# Substitutions in an antibody Fv against ThiS

The target is the sulfur carrier protein ThiS from Helicobacter.

Target sequence: MELIINGEIKTFSNNISISNLLKELSIEERVVAISLNLDIVKKELWDQTILKDNDRLELLQFMSGG

Starting Fv, numbered sequentially along the heavy (H:) and light (L:) chains: VH: QVQLVQSGAEVKKPGASVKVSCKAFGYTSTTYLIHWVRQAPGQGLEWVGWIILKYDVTNYAQKFQGRVTMTRDTSISTAYMELSRLRSDDTAVYYCARRELNGEPFVIWGQGTMVTVSS VL: DIQMTQSPSSVSASVGDRVTIACRASESINKYLNWYQQRPGKAPQLLIYAASTLQSGVPSRFSGSGSGTDFTLTINSLQPEDFATYYCQQDYETLWTFGGGTKLEIK

This is the structural model for those sequences.
């Protein structure tokens, strides 16, 4: 399936959770907030929130440059 | 250039509340959060919490849970920190600090707001 | 919480000296460590991020090193304006924790 993540299209397995997405991107510890289709998804819901084709995510994370 | 301007000094009695503002000026094309950090006279830096203005998401240090509320008004690019049930050991300079997200980890500090709690 | 331990708590030095300040994290923070300078009566200012990257406008006499748990700030050839308090801060977790500070005083 395709997801729009921070404005970029990326391809992933069908029916993955937000938690599994973050693990696959190797950013789980660095994310402070997630918006799914303009709605905030609280951290306690990440494991149970299943992503659909063309879902739009904004990931807000600590990046340290380089 | 981004600049953070905080509200003026406050003198409060024990048991009162204080609300400090932090207004951002300048170019703000990136996502960010506002940390609140305090410094008692002659002491080190103590983290109070953060807020993401865009989404109204907050995170408070355990020590302040139940006494601190962080809010914002995105129409004027302003973050607020309110601390209730003040006591003398809350006397400190309160700083806001803007931390960039999703890019270079730049940090910009406000000038600080002195809050004095005395009888 | 990740605890940050700075040493020494104070150091007395002369203009032209080389000074090193150590910072230790209670668990690995990779390279996600910041150094701040705070002059009396002023807000902290970012000197170094990602352990070793100088913030724009910071003089080259400042340098940072380390990764994992052990980090060092070095100031080569101290100048009068360098007498201030220095803080390390972990930027690995979403919450901030600071070292206790190192006050650098003129000898």
């Amino acid at each position: 399936m395709e997801l729009i993540i921070n404005g970029e299209i990326k391809t992933f397995s069908n029916n993955i959770s937000i938690s599994n997405l973050l693990k696959e991107l190797s950013i789980e510890e660095r994310v402070v907030a997630i918006s799914l289709n303009l709605d905030i998804v609280k951290k306690e819901l990440w494991d149970q929130t299943i992503l659909k084709d063309n879902d739009r995510l904004e990931l807000l994370q600590f990046m340290s440059g380089g | 250039q981004v600049q953070l301007v905080q509200s003026g000094a406050e003198v409060k009695k024990p048991g009162a509340s204080v609300k400090v503002s932090c207004k951002a000026f300048g170019y703000t094309s990136t996502t960010y959060l506002i940390h609140w950090v305090r410094q008692a006279p002659g002491q080190g830096l103590e983290w109070v919490g953060w807020i993401i203005l865009k989404y109204d998401v907050t995170n408070y240090a355990q020590k302040f849970q139940g006494r601190v509320t962080m809010t914002r008004d995105t129409s004027i690019s302003t973050a607020y920190m309110e601390l209730s049930r003040l006591r003398s050991d809350d006397t400190a300079v309160y700083y806001c600090a803007r931390r960039e997200l999703n890019g270079e980890p730049f940090v910009i500090w406000g000038q600080g707001t002195m809050v004095t709690v005395s009888s | 919480d990740i605890q940050m331990t700075q040493s020494p708590s104070s150091v007395s030095a002369s203009v032209g000296d080389r000074v090193t300040i150590a910072c230790r994290a209670s668990e690995s923070i990779n390279k996600y460590l910041n150094w701040y300078q705070q002059r009396p009566g002023k807000a902290p200012q970012l000197l170094i991020y990602a352990a070793s990257t100088l913030q724009s406008g910071v003089p080259s006499r400042f340098s940072g090193s380390g990764s994992g748990t052990d980090f060092t700030l070095t100031i080569n050839s101290l100048q009068p304006e360098d007498f201030a308090t220095y803080y390390c801060q972990q930027d690995y977790e979403t919450l901030w924790t600071f070292g206790g500070g190192t006050k650098l005083e003129i000898k």

All structures and outcomes here are computed predictions, not measurements, and real binding may differ.

1. The substitutions H:L33Q, H:N102M, H:P105S and L:T94I together are predicted to destabilize the complex. In the parent, meaning the best design so far, H:L33 and L:T94 rest against target F62, H:P105 meets target M63 and S64, and H:N102 hydrogen-bonds to the target backbone at L59 and Q61. Methionine lacks the amide for such side-chain bonds, but the mutant has no reliable pose, and no single change can be blamed.

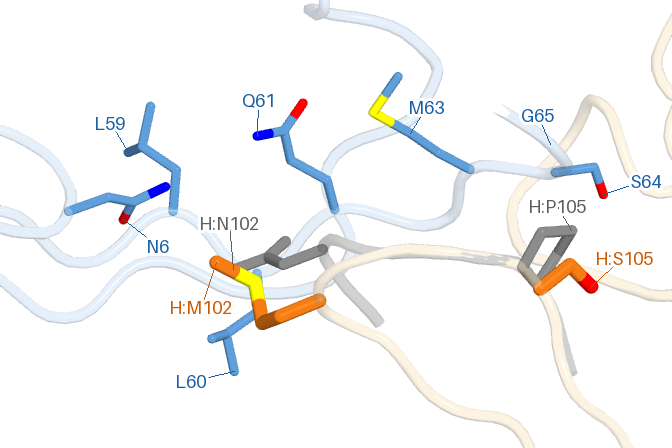
H:N102M and H:P105S near target L59, Q61, M63 and S64, with old side chains in gray, new ones in orange and target residues in blue. Each close-up shows one of several predicted models, with close polar atoms joined by dashes; the text follows the consensus of the predictions, so the two can differ.

2. H:L101T, in CDR-H3, comes out behind in the prediction. The parent's leucine lies against target V32, L60, Q61 and F62, a largely hydrophobic patch. Threonine is shorter and more polar, so it probably covers this surface less well, although the mutant cannot be placed with enough certainty to show it.

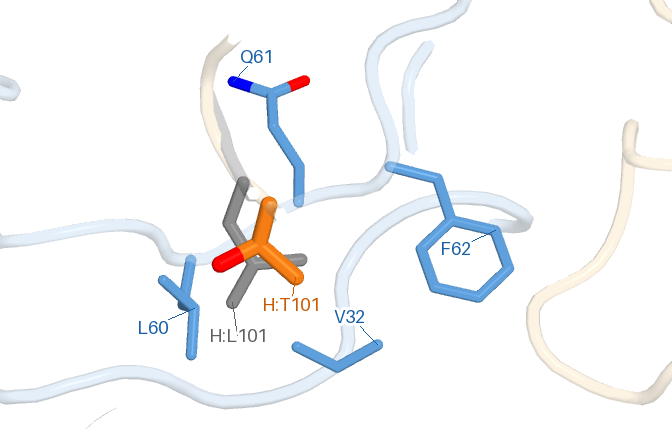
H:L101T with target V32, L60, Q61 and F62.

3. A mutant combining H:L33F, L:D91F, L:E93W and L:T94M is inferior by the score. In the parent, H:L33 of CDR-H1 and L:T94 of CDR-L3 contact target F62, L:E93 only grazes it, and the backbone of L:D91 bonds to target R30. Every replacement is bulkier, so crowding is plausible, but there is no dependable structure to confirm it.

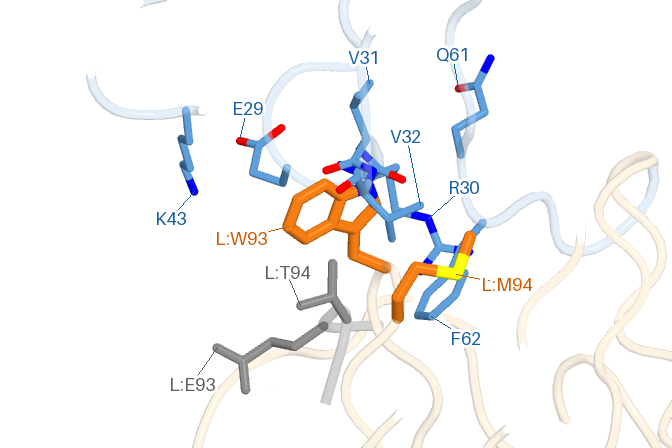
L:E93W and L:T94M, overlaid on the parent's pose, near target E29, R30, V32 and F62.

4. With L:A50Q in CDR-L2, the prediction is level with the parent. Alanine hardly reaches target S64, whereas the longer glutamine hydrogen-bonds to it. Meanwhile H:P105 loses its contact with target M63. The changes may cancel, or the new bond may be worth little more than the bonds to water it replaces. The substitution is not kept.

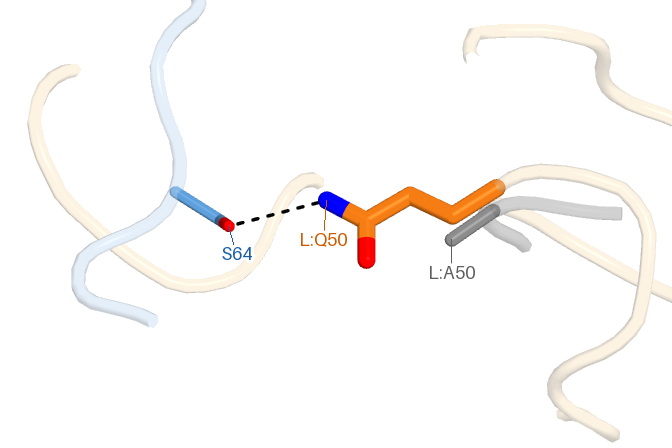
L:A50Q beside target S64.

5. H:L101S, L:Y32Q, L:Y49H and L:T94V, made together, come out behind in the prediction. Serine replaces the leucine on the hydrophobic patch, and glutamine replaces a CDR-L1 ring that lies against target R30 and S64. Framework residue L:Y49 only skims target S64 in the parent, while L:T94 touches target V32 and F62. Lost packing is a likely cause, though the mutant's own contacts are uncertain.

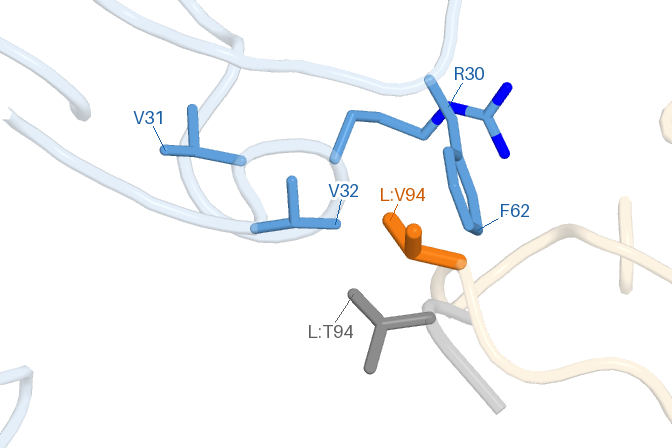
L:T94V, overlaid on the parent's pose, with target R30, V31, V32 and F62.

6. The CDR-H3 substitution H:N102P is predicted to destabilize the complex. The asparagine touches target L60 and bonds to the backbone of target L59 and Q61, and its own backbone also pairs with that of Q61. Proline has neither a side-chain amide nor a backbone NH, and it restricts the loop's shape. No trustworthy pose emerges, but disruption of this pairing is a reasonable inference.

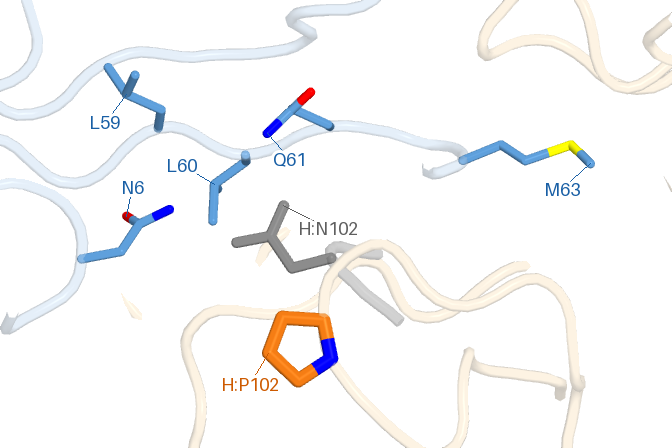
H:N102P alongside target L59, L60 and Q61.

7. Combining H:S29F, H:R99Q, H:L101D and H:N102P gives a mutant that is inferior by the score. In the parent, H:S29 makes no lasting target contact, and H:R99 sits by target R30, F62 and M63. The mutant repeats the unfavorable proline and puts a charge where leucine meets hydrophobic surface. Either could account for the result, and with the pose unresolved, the set says little about its other members.

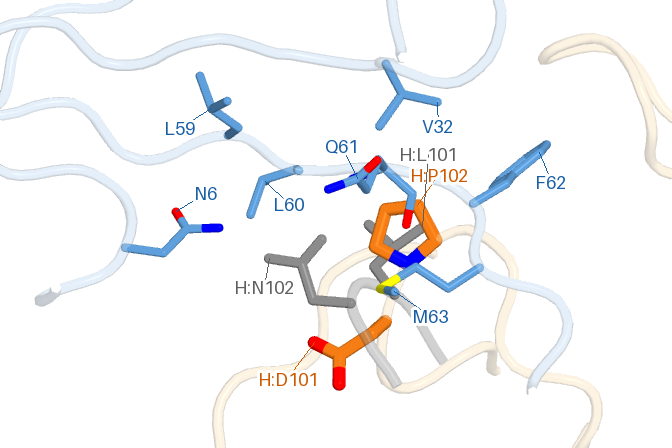
H:N102P and H:L101D, overlaid on the parent's pose, near target V32, L59, L60, Q61 and F62.

8. H:I52V, in CDR-H2, comes out ahead in the prediction. Isoleucine touches target V32 and L60, while valine, a carbon smaller, keeps only V32. Elsewhere L:D91 gains contact with target F62 and L:Y92 with target E29, and L:E93 ends up near the like charge of E29. Contacts of H:V57 with target I40 and H:P105 with target M63 fade. The smaller side chain may let the target settle toward CDR-L3, though this mixed exchange does not clearly explain the gain. The mutant becomes the parent.

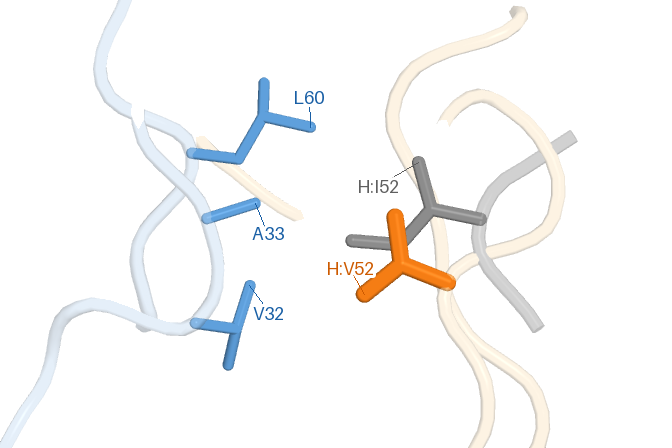
H:I52V with target V32, A33 and L60.

9. On the new parent, H:L101T is inferior by the score. Threonine still meets target L60, Q61 and F62 but no longer reaches V32, and the salt bridge from H:K54 to target E58 also disappears. Since threonine falls short in both backgrounds, leucine's length and nonpolar tip seem to matter for spanning this patch.

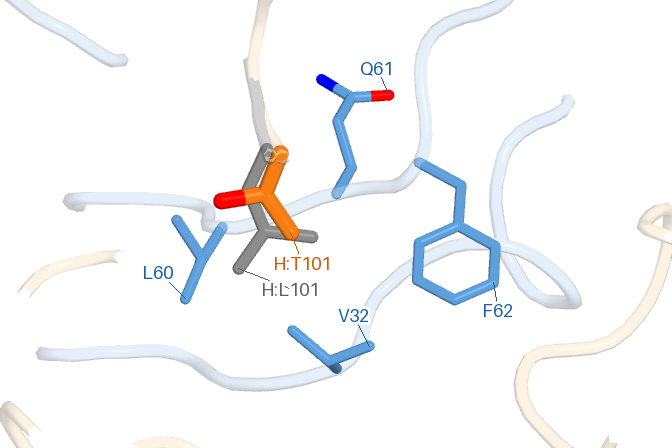
H:L101T among target V32, L60, Q61 and F62.

10. Together, H:V57F, H:N102Y, L:Y32S and L:Y92E are predicted to destabilize the complex severely. The changes enlarge a marginal CDR-H2 contact, remove the amide that bonds to the target backbone, and strip away the ring beside target R30 and S64. They also put an acid where L:Y92 touches target E29, inviting repulsion. These possible costs cannot be separated, and the binding geometry is left undefined.

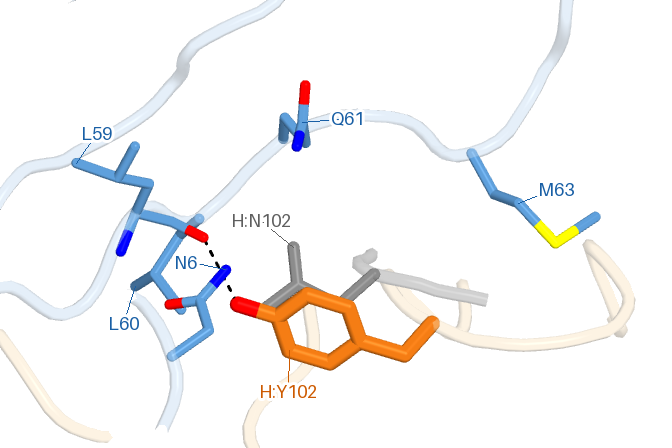
H:N102Y near target N6, L59, L60 and Q61.

11. The CDR-H3 mutant H:R99Q comes out far ahead in the prediction. Arginine rests on target F62 but holds its positive charge close to target R30. Neutral glutamine keeps the F62 contact, so relief of repulsion is the likeliest explanation. In addition, H:Y55 gains a hydrogen bond to target S35, and L:E93 no longer sits close to target E29. Mutant 7 contains this same substitution, showing how a combination can hide a useful change. H:R99Q is carried forward.

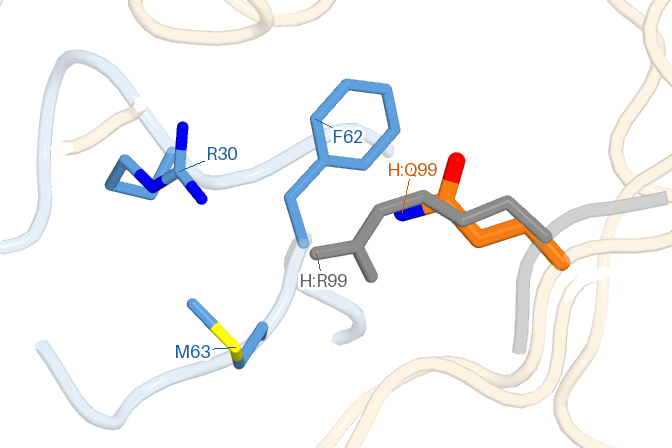
H:R99Q with target R30, F62 and M63.

12. The set H:L101I, L:Y49N, L:D91F and L:L95V is far inferior by the score. Isoleucine, which branches nearer the backbone than leucine, keeps target L60 and Q61 but loses V32 and F62. In this parent L:D91 has a salt bridge and a backbone hydrogen bond to target R30; phenylalanine gives these up and lies against target F62 and S64. L:Y49N loses target M63, L:L95V loses a faint touch on target F62, and H:Y55 loses its bond to target S35. Some new packing around target S64 and R30 apparently fails to compensate.

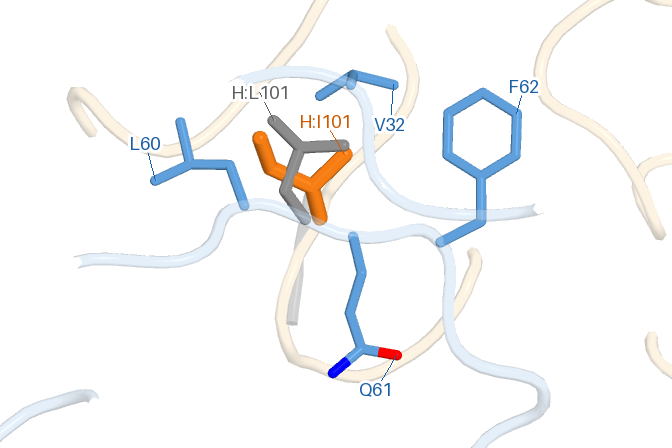
H:L101I with target V32, L60, Q61 and F62.

13. H:T31K, in CDR-H1, leaves predicted stability about unchanged. Lysine contacts target L60 just as threonine does, presumably through the hydrocarbon part of its side chain. A hydrogen bond appears between L:Y32 and the backbone of target G65 without any evident benefit. The parent stays as it is.

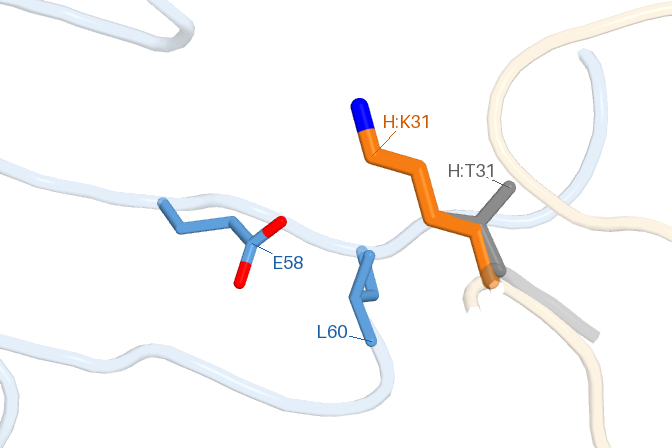
H:T31K beside target E58 and L60.

14. With H:Y55I, H:Q99W, H:L101S and H:G103L, the mutant falls far behind in the prediction. The parent's H:Y55, in CDR-H2, nestles among target S35, I40, E58 and L60 and hydrogen-bonds to S35 and E58, which an isoleucine side chain cannot do. The other changes shrink H:L101 and add bulk near target F62 and M63. Several parts of the interface are probably disturbed at once, but no credible pose is available to tell.

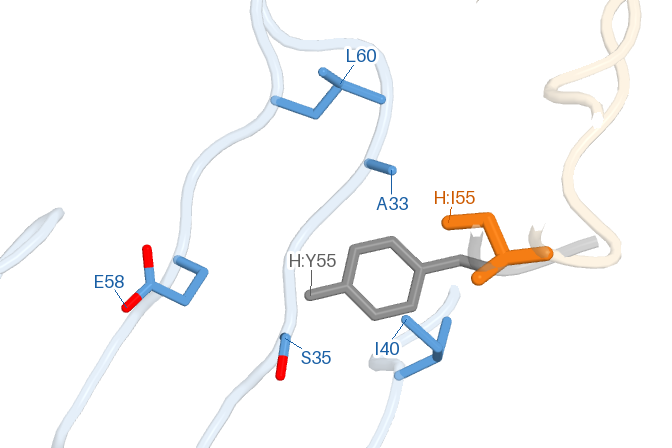
H:Y55I among target S35, I40, E58 and L60.

15. Together, H:T31K, H:G103T, L:Y92R and L:E93R are predicted to stabilize the complex. In CDR-L3, L:R92 trades tyrosine's packing against target E29 for a salt bridge and retains the backbone bond to target R30. L:R93 both leans on E29 and pairs with its charge, where glutamate hardly made contact. H:K31 still meets target L60, and H:T103, like the glycine, only brushes target M63. Since H:T31K alone is neutral, charge pairing with E29 is an attractive explanation, though neither arginine is tested separately. All four substitutions enter the parent.

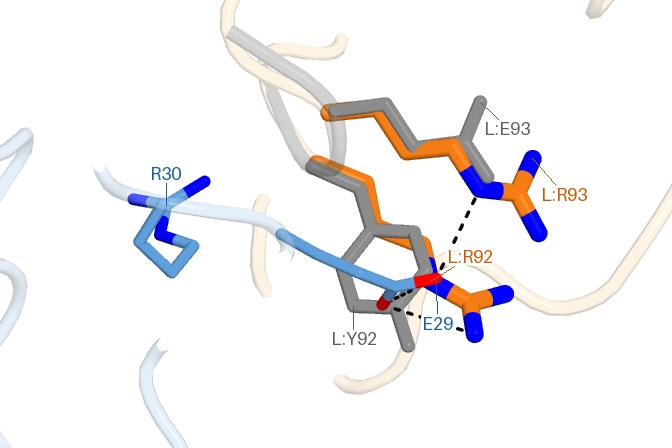
L:Y92R and L:E93R with target E29 and R30.

16. The reversion H:Q99R is inferior by the score. Arginine keeps the contact with target F62 and adds a hydrogen bond to the backbone of target M63, but it again brings positive charge near target R30. The salt bridge from L:D91 to R30 is lost, as is the contact of H:V57 with target I40. In agreement with mutant 11, the electrostatic cost appears to outweigh the added bond, and glutamine stays.

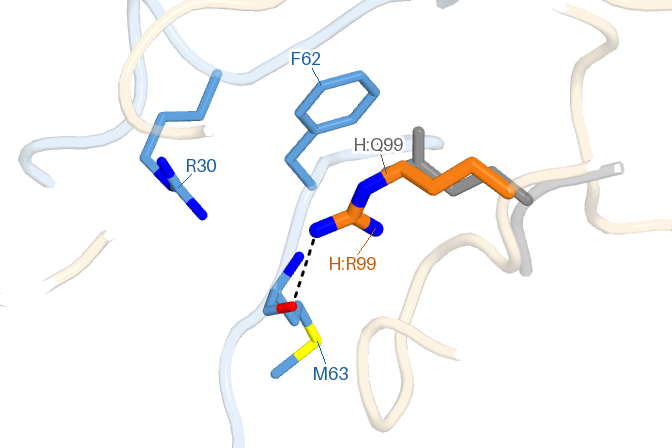
H:Q99R near target R30, F62 and M63.

17. H:E104P, in CDR-H3, comes out about even in the prediction. Glutamate and proline alike make only glancing contact with target M63. The contrast with H:N102P suggests that this loop accepts proline where the replaced residue makes no bonds to the target. The substitution is not carried forward.

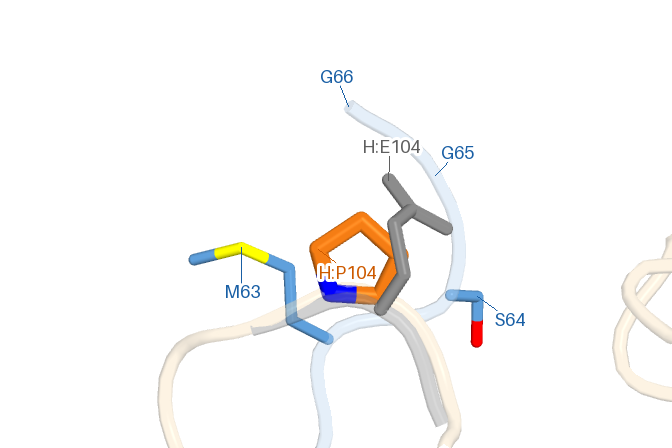
H:E104P near target M63, S64, G65 and G66.

18. The CDR-L3 substitution L:D91N is predicted to destabilize the complex. Asparagine is nearly the same shape as aspartate and preserves both the backbone bond to target R30 and the contact with target F62, but it cannot form the salt bridge to R30. A new salt bridge between H:K31 and target E58 does not make up the difference, which points to the value of the negative charge at L:D91. The aspartate stays.

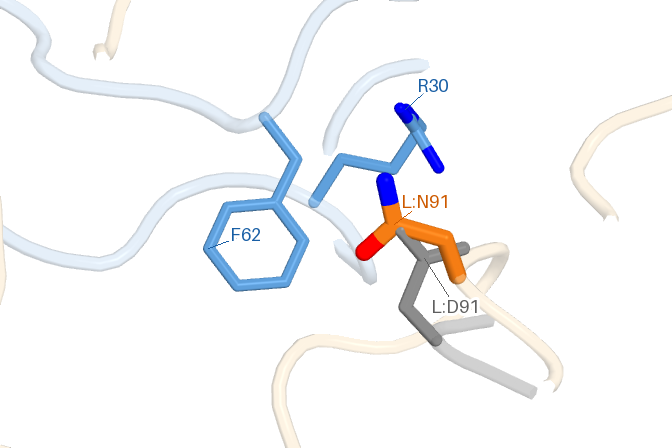
L:D91N with target R30 and F62.

The best design overall is mutant 15, which carries H:T31K, H:I52V, H:R99Q, H:G103T, L:Y92R and L:E93R. It comes out far ahead of the starting Fv in the prediction, and its interface is modelled with confidence.

Final sequence: VH: QVQLVQSGAEVKKPGASVKVSCKAFGYTSTKYLIHWVRQAPGQGLEWVGWIVLKYDVTNYAQKFQGRVTMTRDTSISTAYMELSRLRSDDTAVYYCARQELNTEPFVIWGQGTMVTVSS VL: DIQMTQSPSSVSASVGDRVTIACRASESINKYLNWYQQRPGKAPQLLIYAASTLQSGVPSRFSGSGSGTDFTLTINSLQPEDFATYYCQQDRRTLWTFGGGTKLEIK

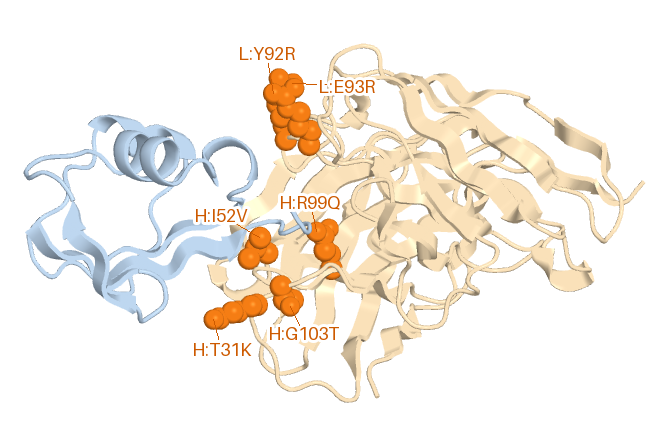
The whole final complex, with the target in pale blue, the binder in pale orange and side chains that differ from the start as orange spheres.

The predictions favor a binder that covers the hydrophobic patch of target V32, L60 and F62 with closely fitting side chains. H:L101 spans it, supported by H:L33, H:W50 and L:T94, and valine is preferred to isoleucine at H:52. Polar contacts border this core: the small amide of H:N102 bonds to the target backbone at L59 and Q61, H:Y55 offers a ring and a hydroxyl around target S35 and E58, and H:K54 pairs with E58.

Around target E29 and R30, the predictions favor precisely placed charges. R30 is best met by an acid at L:91 and neutral glutamine at H:99, each supported by single substitutions. E29 appears to suit arginines at L:92 and L:93, although that evidence comes from a combined mutant.

The changes to avoid, by these predictions, are a positive charge at H:99, loss of the charge at L:91, a shorter polar residue at H:101 and proline at H:102. Mutants that replace several established contacts around the hydrophobic patch at once also fare poorly, while the single changes tried at L:50, H:31 and H:104 make little predicted difference.